# Designing a minibinder against the U5 snRNP 40 kDa protein

One aspartate stood out on the target, the U5 small nuclear ribonucleoprotein 40 kDa protein: in the starting model it paired with two binder arginines at once. The rest of the site included several aromatic residues and the target's N-terminal segment, which ran alongside a strand of the 83-residue binder.

Target sequence: MLSRVREGGLGGLRGVGGAQGALWGRGGLHLLFLRAVPSGIADVPPQGPPRCSSLQAPIMLLSGHEGEVYCCKFHPGGNTLASAGFDRLILLWNVYGDCDNYATLKGHSGAVMELHYNTDGSMLFSASTDKTVAVWDSETGERVKRLKGHTSFVNSCYPARRGPQLVCTGSDDGTVKLWDIRKKAAVQTFQNTYQVLAVTFNDTSDQIISGGIDNDIKVWDLRQNKLTYTMRGHADSVTGLSLSSEGSYLLSNAMDNTVRIWDVRPFAPKERCVKIFQGNVHNFEKNLLRCSWSPDGSKIAGGSADRFVYVWDTTSRRILYKLPGHAGSVNELAFHPEEPISKSFPNQVTWGNSSRAG

Starting binder: GMRKPTKREFRIMRELMEEIREQLREQGMEFVMQESPNLMQLESDDIRLNLYVSKNGEYQLLARQLKTGELRLFTLEVDDDNN

Structure prediction before any mutation:
């Protein structure tokens, strides 16, 4: 019979009672802007083994959400931040000046699980537990389309980087779907059997990449309408995926407390996992912890349940930032699009402030 | 990853899910049970529970809060007396 329950799928906890999914409280309501301090003086390290960066504390607190924030994204132009989560709302913020909430996008009847702008920033895409993806005009804030067809929560969506206006989606119904926003129905459906938590396109948008509770990262060929290959290595659910800006590498965050980089080039070696990063934590507050690349690919970020934001150097795998200031789990870090490769630039690092007294 | 449960493992999964259903029913929750070849599901108005077998033979329970979208993953320890 049932003798013990352990959260996370990984060892370490003892004495936890039976299943405990039913009695969850509401979280905190704050976003944080973080900005790198100009680094001209920071080439002289402080006392002891310091953090290698000037980015140390939050600059601005954005308040407005009623409940946990699950995702945030910068508009490609860098002047707007979009945030969303439990309260079913998408809030749009000015990045500069007073950083005020200048618009609210209403229409979802469930939590918003993920947001993405398309490449030119003309549209915003939102995946929701209401089983839909909504498409919003970025300038007017009007909903221009609702993608219906999933039979359960949509956990993730991603607009194609180039080519036709395509969207991929991943759902608790165990499917990955391809959509053309000019059409009413999904144009392809791939069966994953198990819940899909994260999806993205490859750079040329002829493949969808998915991750979920089966620990595997799967690559689906859109021309042949079939699974091409599977990347194995994570020991627990994959909660976040992010393709590098040049398209050669995939970043993953998983409940095994690792963030990984995978070579997704067509002729990559058999061993596609090229780097493993550690330090971040998934715990009993197992939200869909996401991950992201800096624009130049020199840094990666992963969400964490320990009230810190983790940023690593991609090459050395050192933790560059372990950023405090949140009251609970940190689901996502977004990099400002204007981060330069060769010099420190004020980064707008934004997180959903999710408080769950643990 | 996950794998398809054996017939013996599926019997254990059913017993585990009935125990979980009963414990939560004592807390006022009513569940509908569904089975498929790869998993079992319990769903109430507030929560969805999915029970799986990992490749390592561990029984894993995924809980999804239906109002918030929050999820939790548990590994269940099975008493040897049930085998």
């Amino acid at each position: 019979m049932l003798s013990r329950v352990r959260e996370g799928g990984l060892g370490g906890l003892r004495g936890v009672g039976g299943a405990q999914g039913a009695l969850w409280g509401r979280g905190g309501l704050h976003l944080l802007f973080l900005r790198a301090v100009p680094s001209g003086i920071a080439d002289v390290p402080p006392q002891g083994p310091p953090r290698c960066s000037s980015l140390q504390a939050p600059i601005m607190l954005l308040s407005g959400h009623e409940g946990e924030v699950y995702c945030c994204k910068f508009h490609p132009g860098g002047n707007t931040l979009a945030s969303a989560g439990f309260d079913r709302l998408i809030l749009l913020w000015n990045v500069y000046g007073d950083c005020d909430n200048y618009a609210t996008l209403k229409g979802h009847s469930g939590a918003v699980m993920e947001l993405h702008y398309n490449t030119d920033g003309s549209m915003l895409f939102s995946a929701s537990t209401d089983k839909t993806v909504a498409v919003w005009d970025s300038e007017t804030g009007e909903r221009v389309k609702r993608l219906k067809g999933h039979t359960s929560f949509v956990n993730s969506c991603y607009p194609a980087r180039r080519g036709p206006q395509l969207v991929c989606t991943g759902s608790d119904d165990g499917t990955v779907k391809l959509w053309d926003i000019r059409k009413k129905a999904a144009v392809q459906t791939f069966q994953n059997t198990y819940q899909v938590l994260a999806v993205t396109f490859n750079d040329t948008s002829d493949q969808i990449i998915s991750g979920g509770i089966d620990n595997d990262i799967k690559v689906w060929d859109l021309r042949q309408n079939k699974l091409t290959y599977t990347m194995r290595g994570h020991a627990d659910s994959v909660t976040g995926l992010s393709l590098s800006s040049e398209g050669s590498y995939l970043l993953s965050n998983a409940m095994d407390n690792t963030v990984r980089i995978w070579d997704v080039r067509p002729f990559a070696p058999k061993e596609r996992c090229v780097k493993i990063f550690q330090g971040n934590v998934h715990n009993f507050e197992k939200n869909l912890l996401r991950c992201s690349w800096s624009p130049d690919g020199s840094k990666i970020a992963g969400g964490s349940a320990d009230r810190f934001v983790y940023v690593w150097d991609t090459t050395s795998r050192r933790i560059l930032y372990k950023l405090p200031g949140h009251a609970g789990s940190v689901n996502e870090l977004a990099f400002h699009p204007e981060e330069p490769i060769s010099k420190s630039f004020p980064n707008q690092v934004t997180w959903g402030n999710s408080s769950r007294a643990g | 990853g996950m794998r398809k449960p054996t017939k013996r493992e599926f019997r254990i999964m059913r017993e585990l899910m009935e125990e979980i259903r009963e414990q939560l029913r004592e807390q006022g929750m009513e569940f509908v049970m569904q089975e498929s070849p790869n998993l079992m599901q319990l769903e109430s108005d507030d929560i969805r529970l999915n029970l799986y077998v990992s490749k390592n033979g561990e029984y894993q329970l995924l809980a999804r809060q239906l109002k918030t979208g929050e999820l939790r993953l548990f590994t269940l320890e099975v008493d040897d007396d049930n085998n």

Every structure and binding outcome here was predicted by computation, and none was measured. Each candidate added one binder mutation to the baseline, meaning the best design up to that point.

## The central polar patch and a nearby methionine

R48D was predicted to diminish binding sharply. On the binder's third strand, R48 had formed a salt bridge with that aspartate, target D172, and a hydrogen bond with target S152. The mutant could not be placed on the target with confidence. Reversing the charge probably turned attraction into repulsion, and the shorter side chain may have left the serine out of reach.

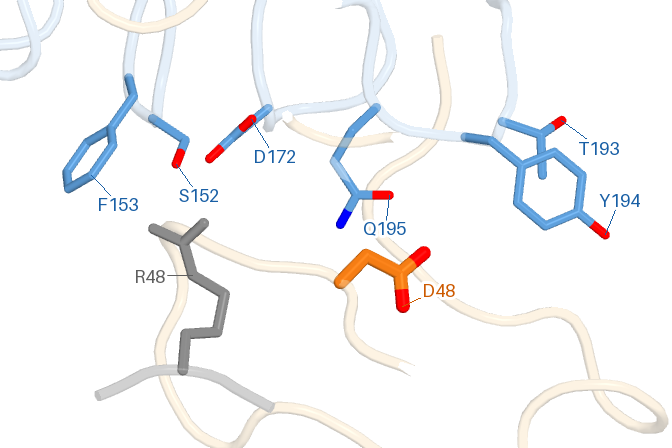
R48D is laid onto the earlier pose, with the old side chain gray, the new one orange, and target residues including S152, F153 and D172 blue. These views use one predicted model apiece and draw its polar contacts as dashes; the discussion ignores those that don't recur across predictions.

L71Q, on the fifth strand, was also expected to diminish binding greatly. Binder L71 had rested against target M255, whereas glutamine gave no reliable model of the complex. An amide is costly to strip of water, which may have made it a poor partner for a nonpolar methionine.

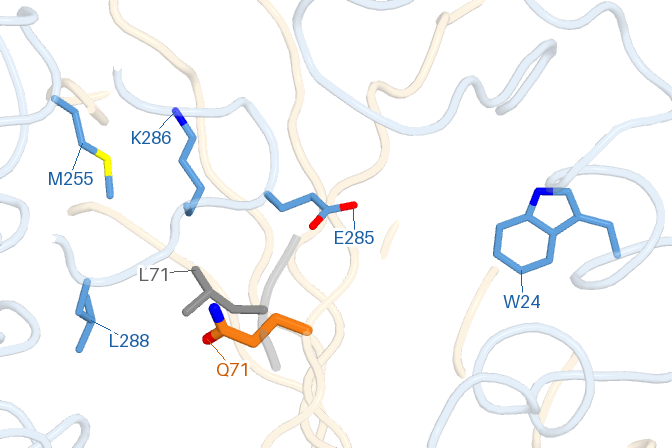
L71Q is shown with target W24, M255, E285, K286 and L288.

With N50T, predicted binding fell steeply. Binder N50, on the third strand, had only grazed target Q195, yet the threonine version had no dependable placement. So faint a contact did not explain so large a loss, and the starting design remained the baseline.

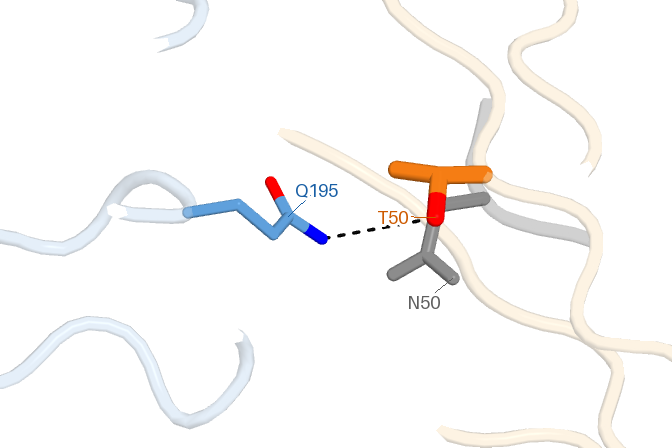
N50T appears beside target Q195.

## Along the target's N-terminal segment

E77D left predicted binding about the same and was not kept. Binder E77, on the fifth strand, had made backbone hydrogen bonds with target S3 and R4, plus salt bridges with R4 and R6. The shorter aspartate retained the backbone pairing and the R4 bridge but lost the one to R6, suggesting that this second bridge was dispensable.

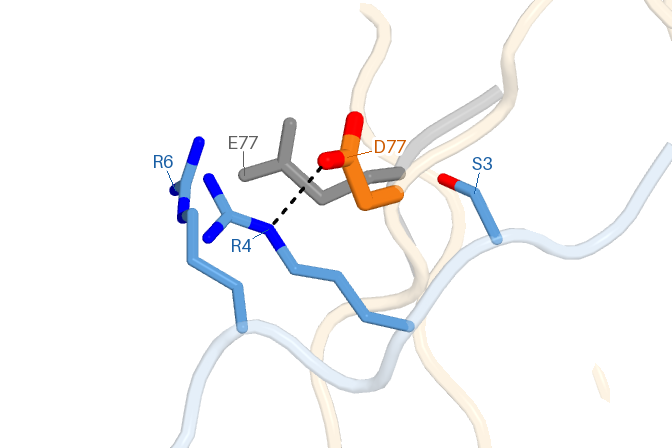
E77D is drawn with target S3, R4 and R6.

F74H was predicted to diminish binding. On the same strand, binder F74 had lain against target V5 and E7, and with histidine the binding arrangement became uncertain. Histidine's ring is smaller and more polar, so it may have covered the valine less well.

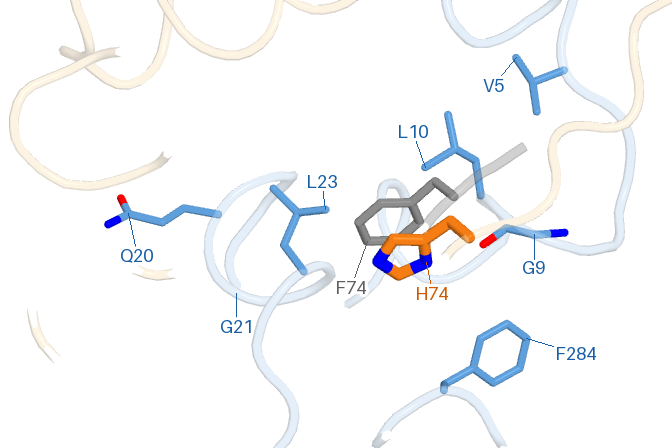
F74H is shown among target residues including V5, L10, L23 and F284.

## The middle of the binder's sheet

L71K diminished predicted binding severely. Where the binder's leucine had met target M255, lysine yielded no trustworthy complex. Taken with the glutamine result, this suggested that a polar or charged tip was unwelcome here, even on a long hydrocarbon stem.

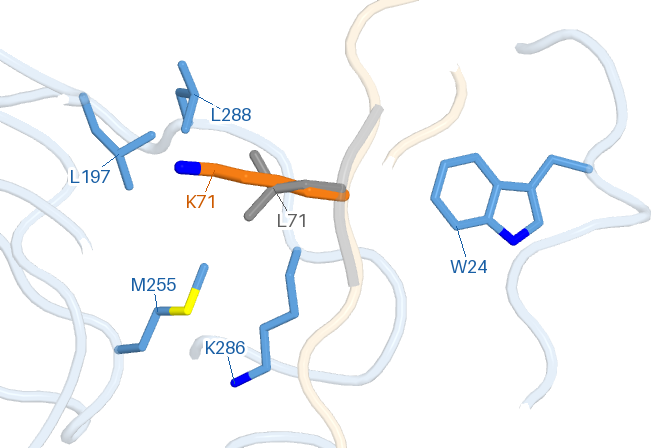
L71K is overlaid on the earlier pose, with target W24, L197, M255, K286 and L288.

For R64K, the prediction was greatly diminished binding. Binder R64, on the fourth strand, had done three jobs: lying against target F153, hydrogen bonding to N155 and forming a salt bridge with D172. The lysine mutant could not be positioned reliably despite keeping the charge. Arginine's flat guanidinium group can cover a ring while donating hydrogen bonds in several directions, a combination lysine probably could not supply.

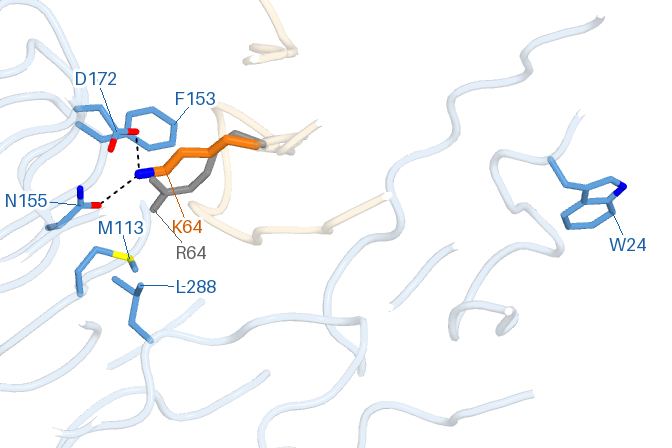
R64K appears with target residues including F153, N155 and D172.

L71M was predicted to boost binding and became the baseline. Binder L71 had touched target M255, while M71 reached target L197 as the binder shifted. That movement cost the contacts of binder M2, E19 and Q65 with target I213, L2 and W24, respectively, and brought binder E70 near the like-charged target E285.

Methionine is flexible, as glutamine and lysine are, but it is nonpolar along its whole length. The likeliest reading was that this position needed a hydrophobic side chain and benefited from a little more reach than leucine offered.

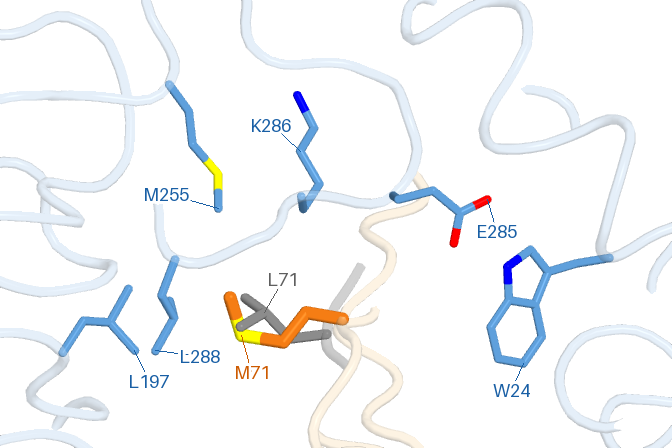
L71M is shown with target residues including L197, M255 and L288.

## Around the two N-termini

M2W was expected to diminish binding heavily relative to the new baseline. In the binder's opening loop, M2 had leaned on target Y194, and the tryptophan version found no convincing placement. Although two aromatic rings can pair well, the rigid indole may have been too bulky for a spot that suited flexible methionine.

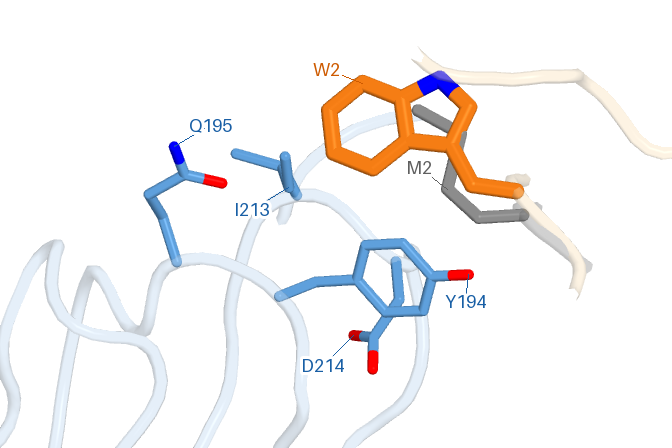
M2W is superimposed on the earlier pose, beside target Y194, Q195, I213 and D214.

L76F made no appreciable difference to predicted binding. Binder L76, on the fifth strand, had contacted target V5, and phenylalanine kept that contact while adding G9. The binder also moved, bringing its E19 against target L2 and its D79 against target R4. There seemed to be room for a ring, but the extra contacts brought no evident benefit, so leucine stayed.

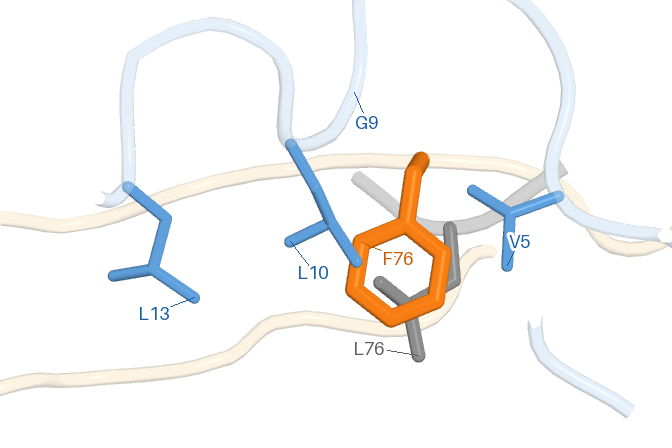
L76F is drawn with target V5, G9, L10 and L13.

Predicted binding also held level with I12V, which was not carried forward. Both side chains, on the binder's first helix, merely brushed target M1. A shift restored the contacts of binder E19 with target L2 and binder Q65 with target W24. Removing one carbon at the fringe of the interface apparently mattered little.

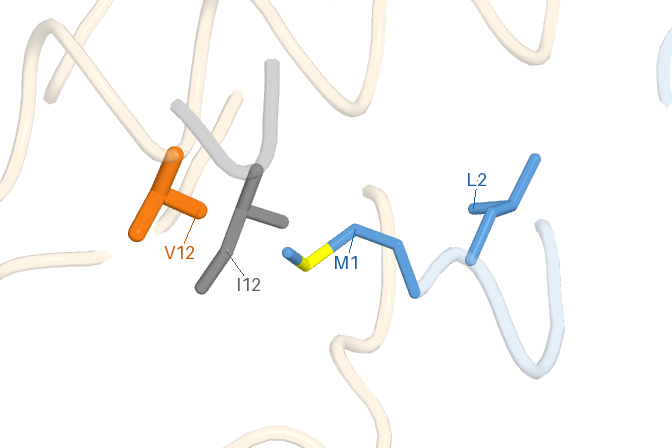
I12V appears near target M1 and L2.

## The target loops around Y194, I213 and R232

L62F boosted predicted binding and joined L71M in the baseline. Just before this mutation, binder L62 on the fourth strand had contacted only target I213, whereas phenylalanine spanned both I213 and Q195. In the adjusted pose, binder M71 gained a contact with target M255, while binder R48 and R64 lost some close packing against target D172. The broader ring probably covered this surface more fully, though the reseating of M71 may also have contributed.

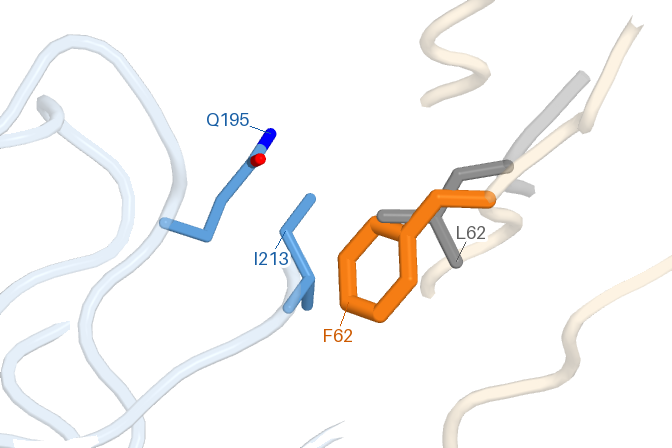
L62F is shown with target Q195 and I213.

K55E was predicted to boost binding further and was adopted too. Binder K55, in the loop between the third and fourth strands, had held a positive charge close to target R232. Glutamate formed a salt bridge with that arginine instead. The accompanying shift brought binder L39 onto target Y194 and binder E77 more snugly against target R6. Exchanging repulsion for attraction was the simplest explanation for the gain.

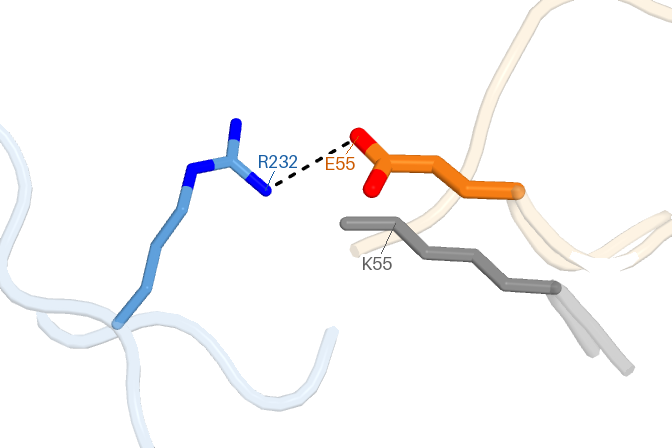
K55E is drawn beside target R232.

Against this three-mutation baseline, N38Y diminished predicted binding by a wide margin. Binder N38, a loop residue, had touched target T193 and hydrogen bonded to Y194. Tyrosine kept the T193 contact but lost the hydrogen bond, and the binder moved so that its E19 met target L2. The missing bond, the added bulk or both could have been responsible.

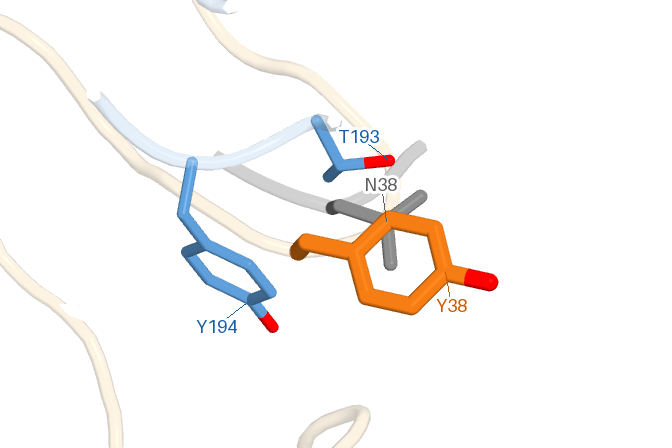
N38Y appears with target T193 and Y194.

## The target loop around W24

Q65N was expected to diminish binding drastically. Binder Q65, on the fourth strand, had nestled against target L13 and W24, while asparagine contacted target F33 instead. In the altered pose, binder R48 regained packing with target D172, and binder E77 lost its packing with target R6. Since both side chains end in an amide, glutamine's extra methylene probably supplied the reach needed at L13 and W24.

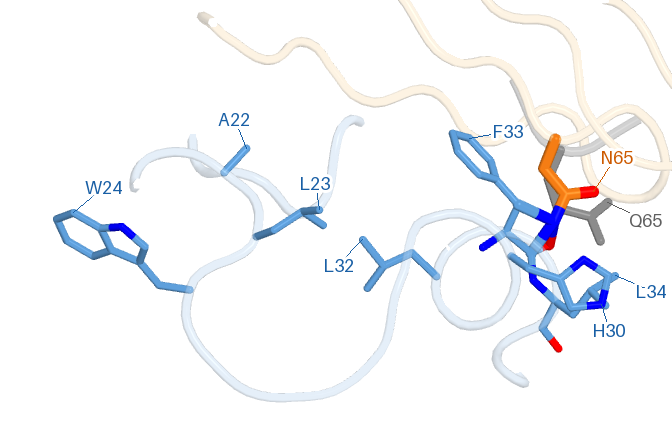
Q65N is shown among target residues including L23, W24 and F33.

K67R left predicted binding essentially unchanged, and the baseline stood. Binder K67, in the loop before the fifth strand, had skimmed target F86, and arginine added only glancing contacts with target G17 through Q20. As the pose shifted, binder E19 met target L2 and binder F74 met target L13, while binder N50 lost a hydrogen bond to target Q195. These changes may have offset one another, or each may have been minor.

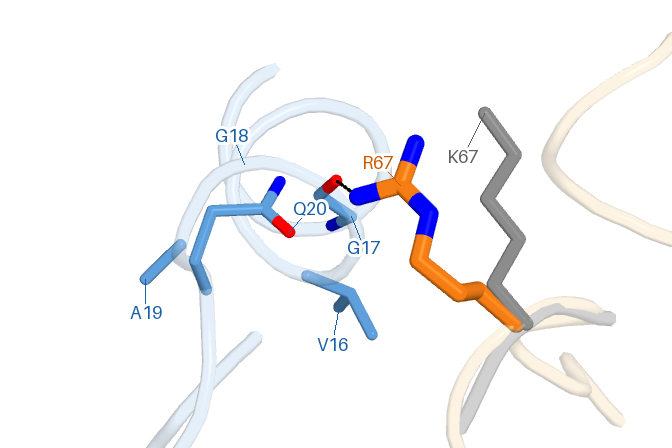
K67R is drawn with target V16, G17, G18, A19 and Q20.

## The interface as a whole

The best design carried L62F/K55E/L71M. Together these mutations were predicted to boost binding greatly over the start, and the interface was modelled with confidence.

Final binder: GMRKPTKREFRIMRELMEEIREQLREQGMEFVMQESPNLMQLESDDIRLNLYVSENGEYQLFARQLKTGEMRLFTLEVDDDNN

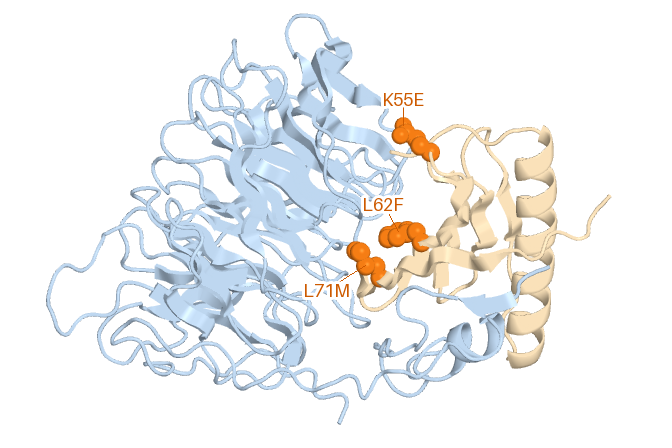
The whole final complex is shown with the target pale blue, the binder pale orange, and side chains that differ from the start as orange spheres.

At the centre of the site, the predictions favored arginines at binder positions 48 and 64, both still bridged to target D172 in the final model. Around them, they favored nonpolar side chains of particular shapes: methionine at 71 against target L197, M255 and L288, phenylalanine at 62 across target Q195 and I213, phenylalanine at 74 on target V5, and methionine at 2 on target Y194. Glutamate was preferred at binder position 55, opposite target R232. The original amides were favored at binder N38, Q65 and N50, the last of which hydrogen bonded to target Q195 in the final model.

The binder's fifth strand paired with the target's N-terminal segment through its backbone, and either acidic residue served at position 77. Binder positions 12, 67 and 76 likewise tolerated the similar residues tried.

The predictions argued against an acid facing target D172, polar side chains at binder positions 71 and 74, and bulky rings at 2 and 38. They also disfavored the seemingly conservative R64K, Q65N and N50T, suggesting that a binder for this target needed to match side-chain length and shape as well as charge and polarity.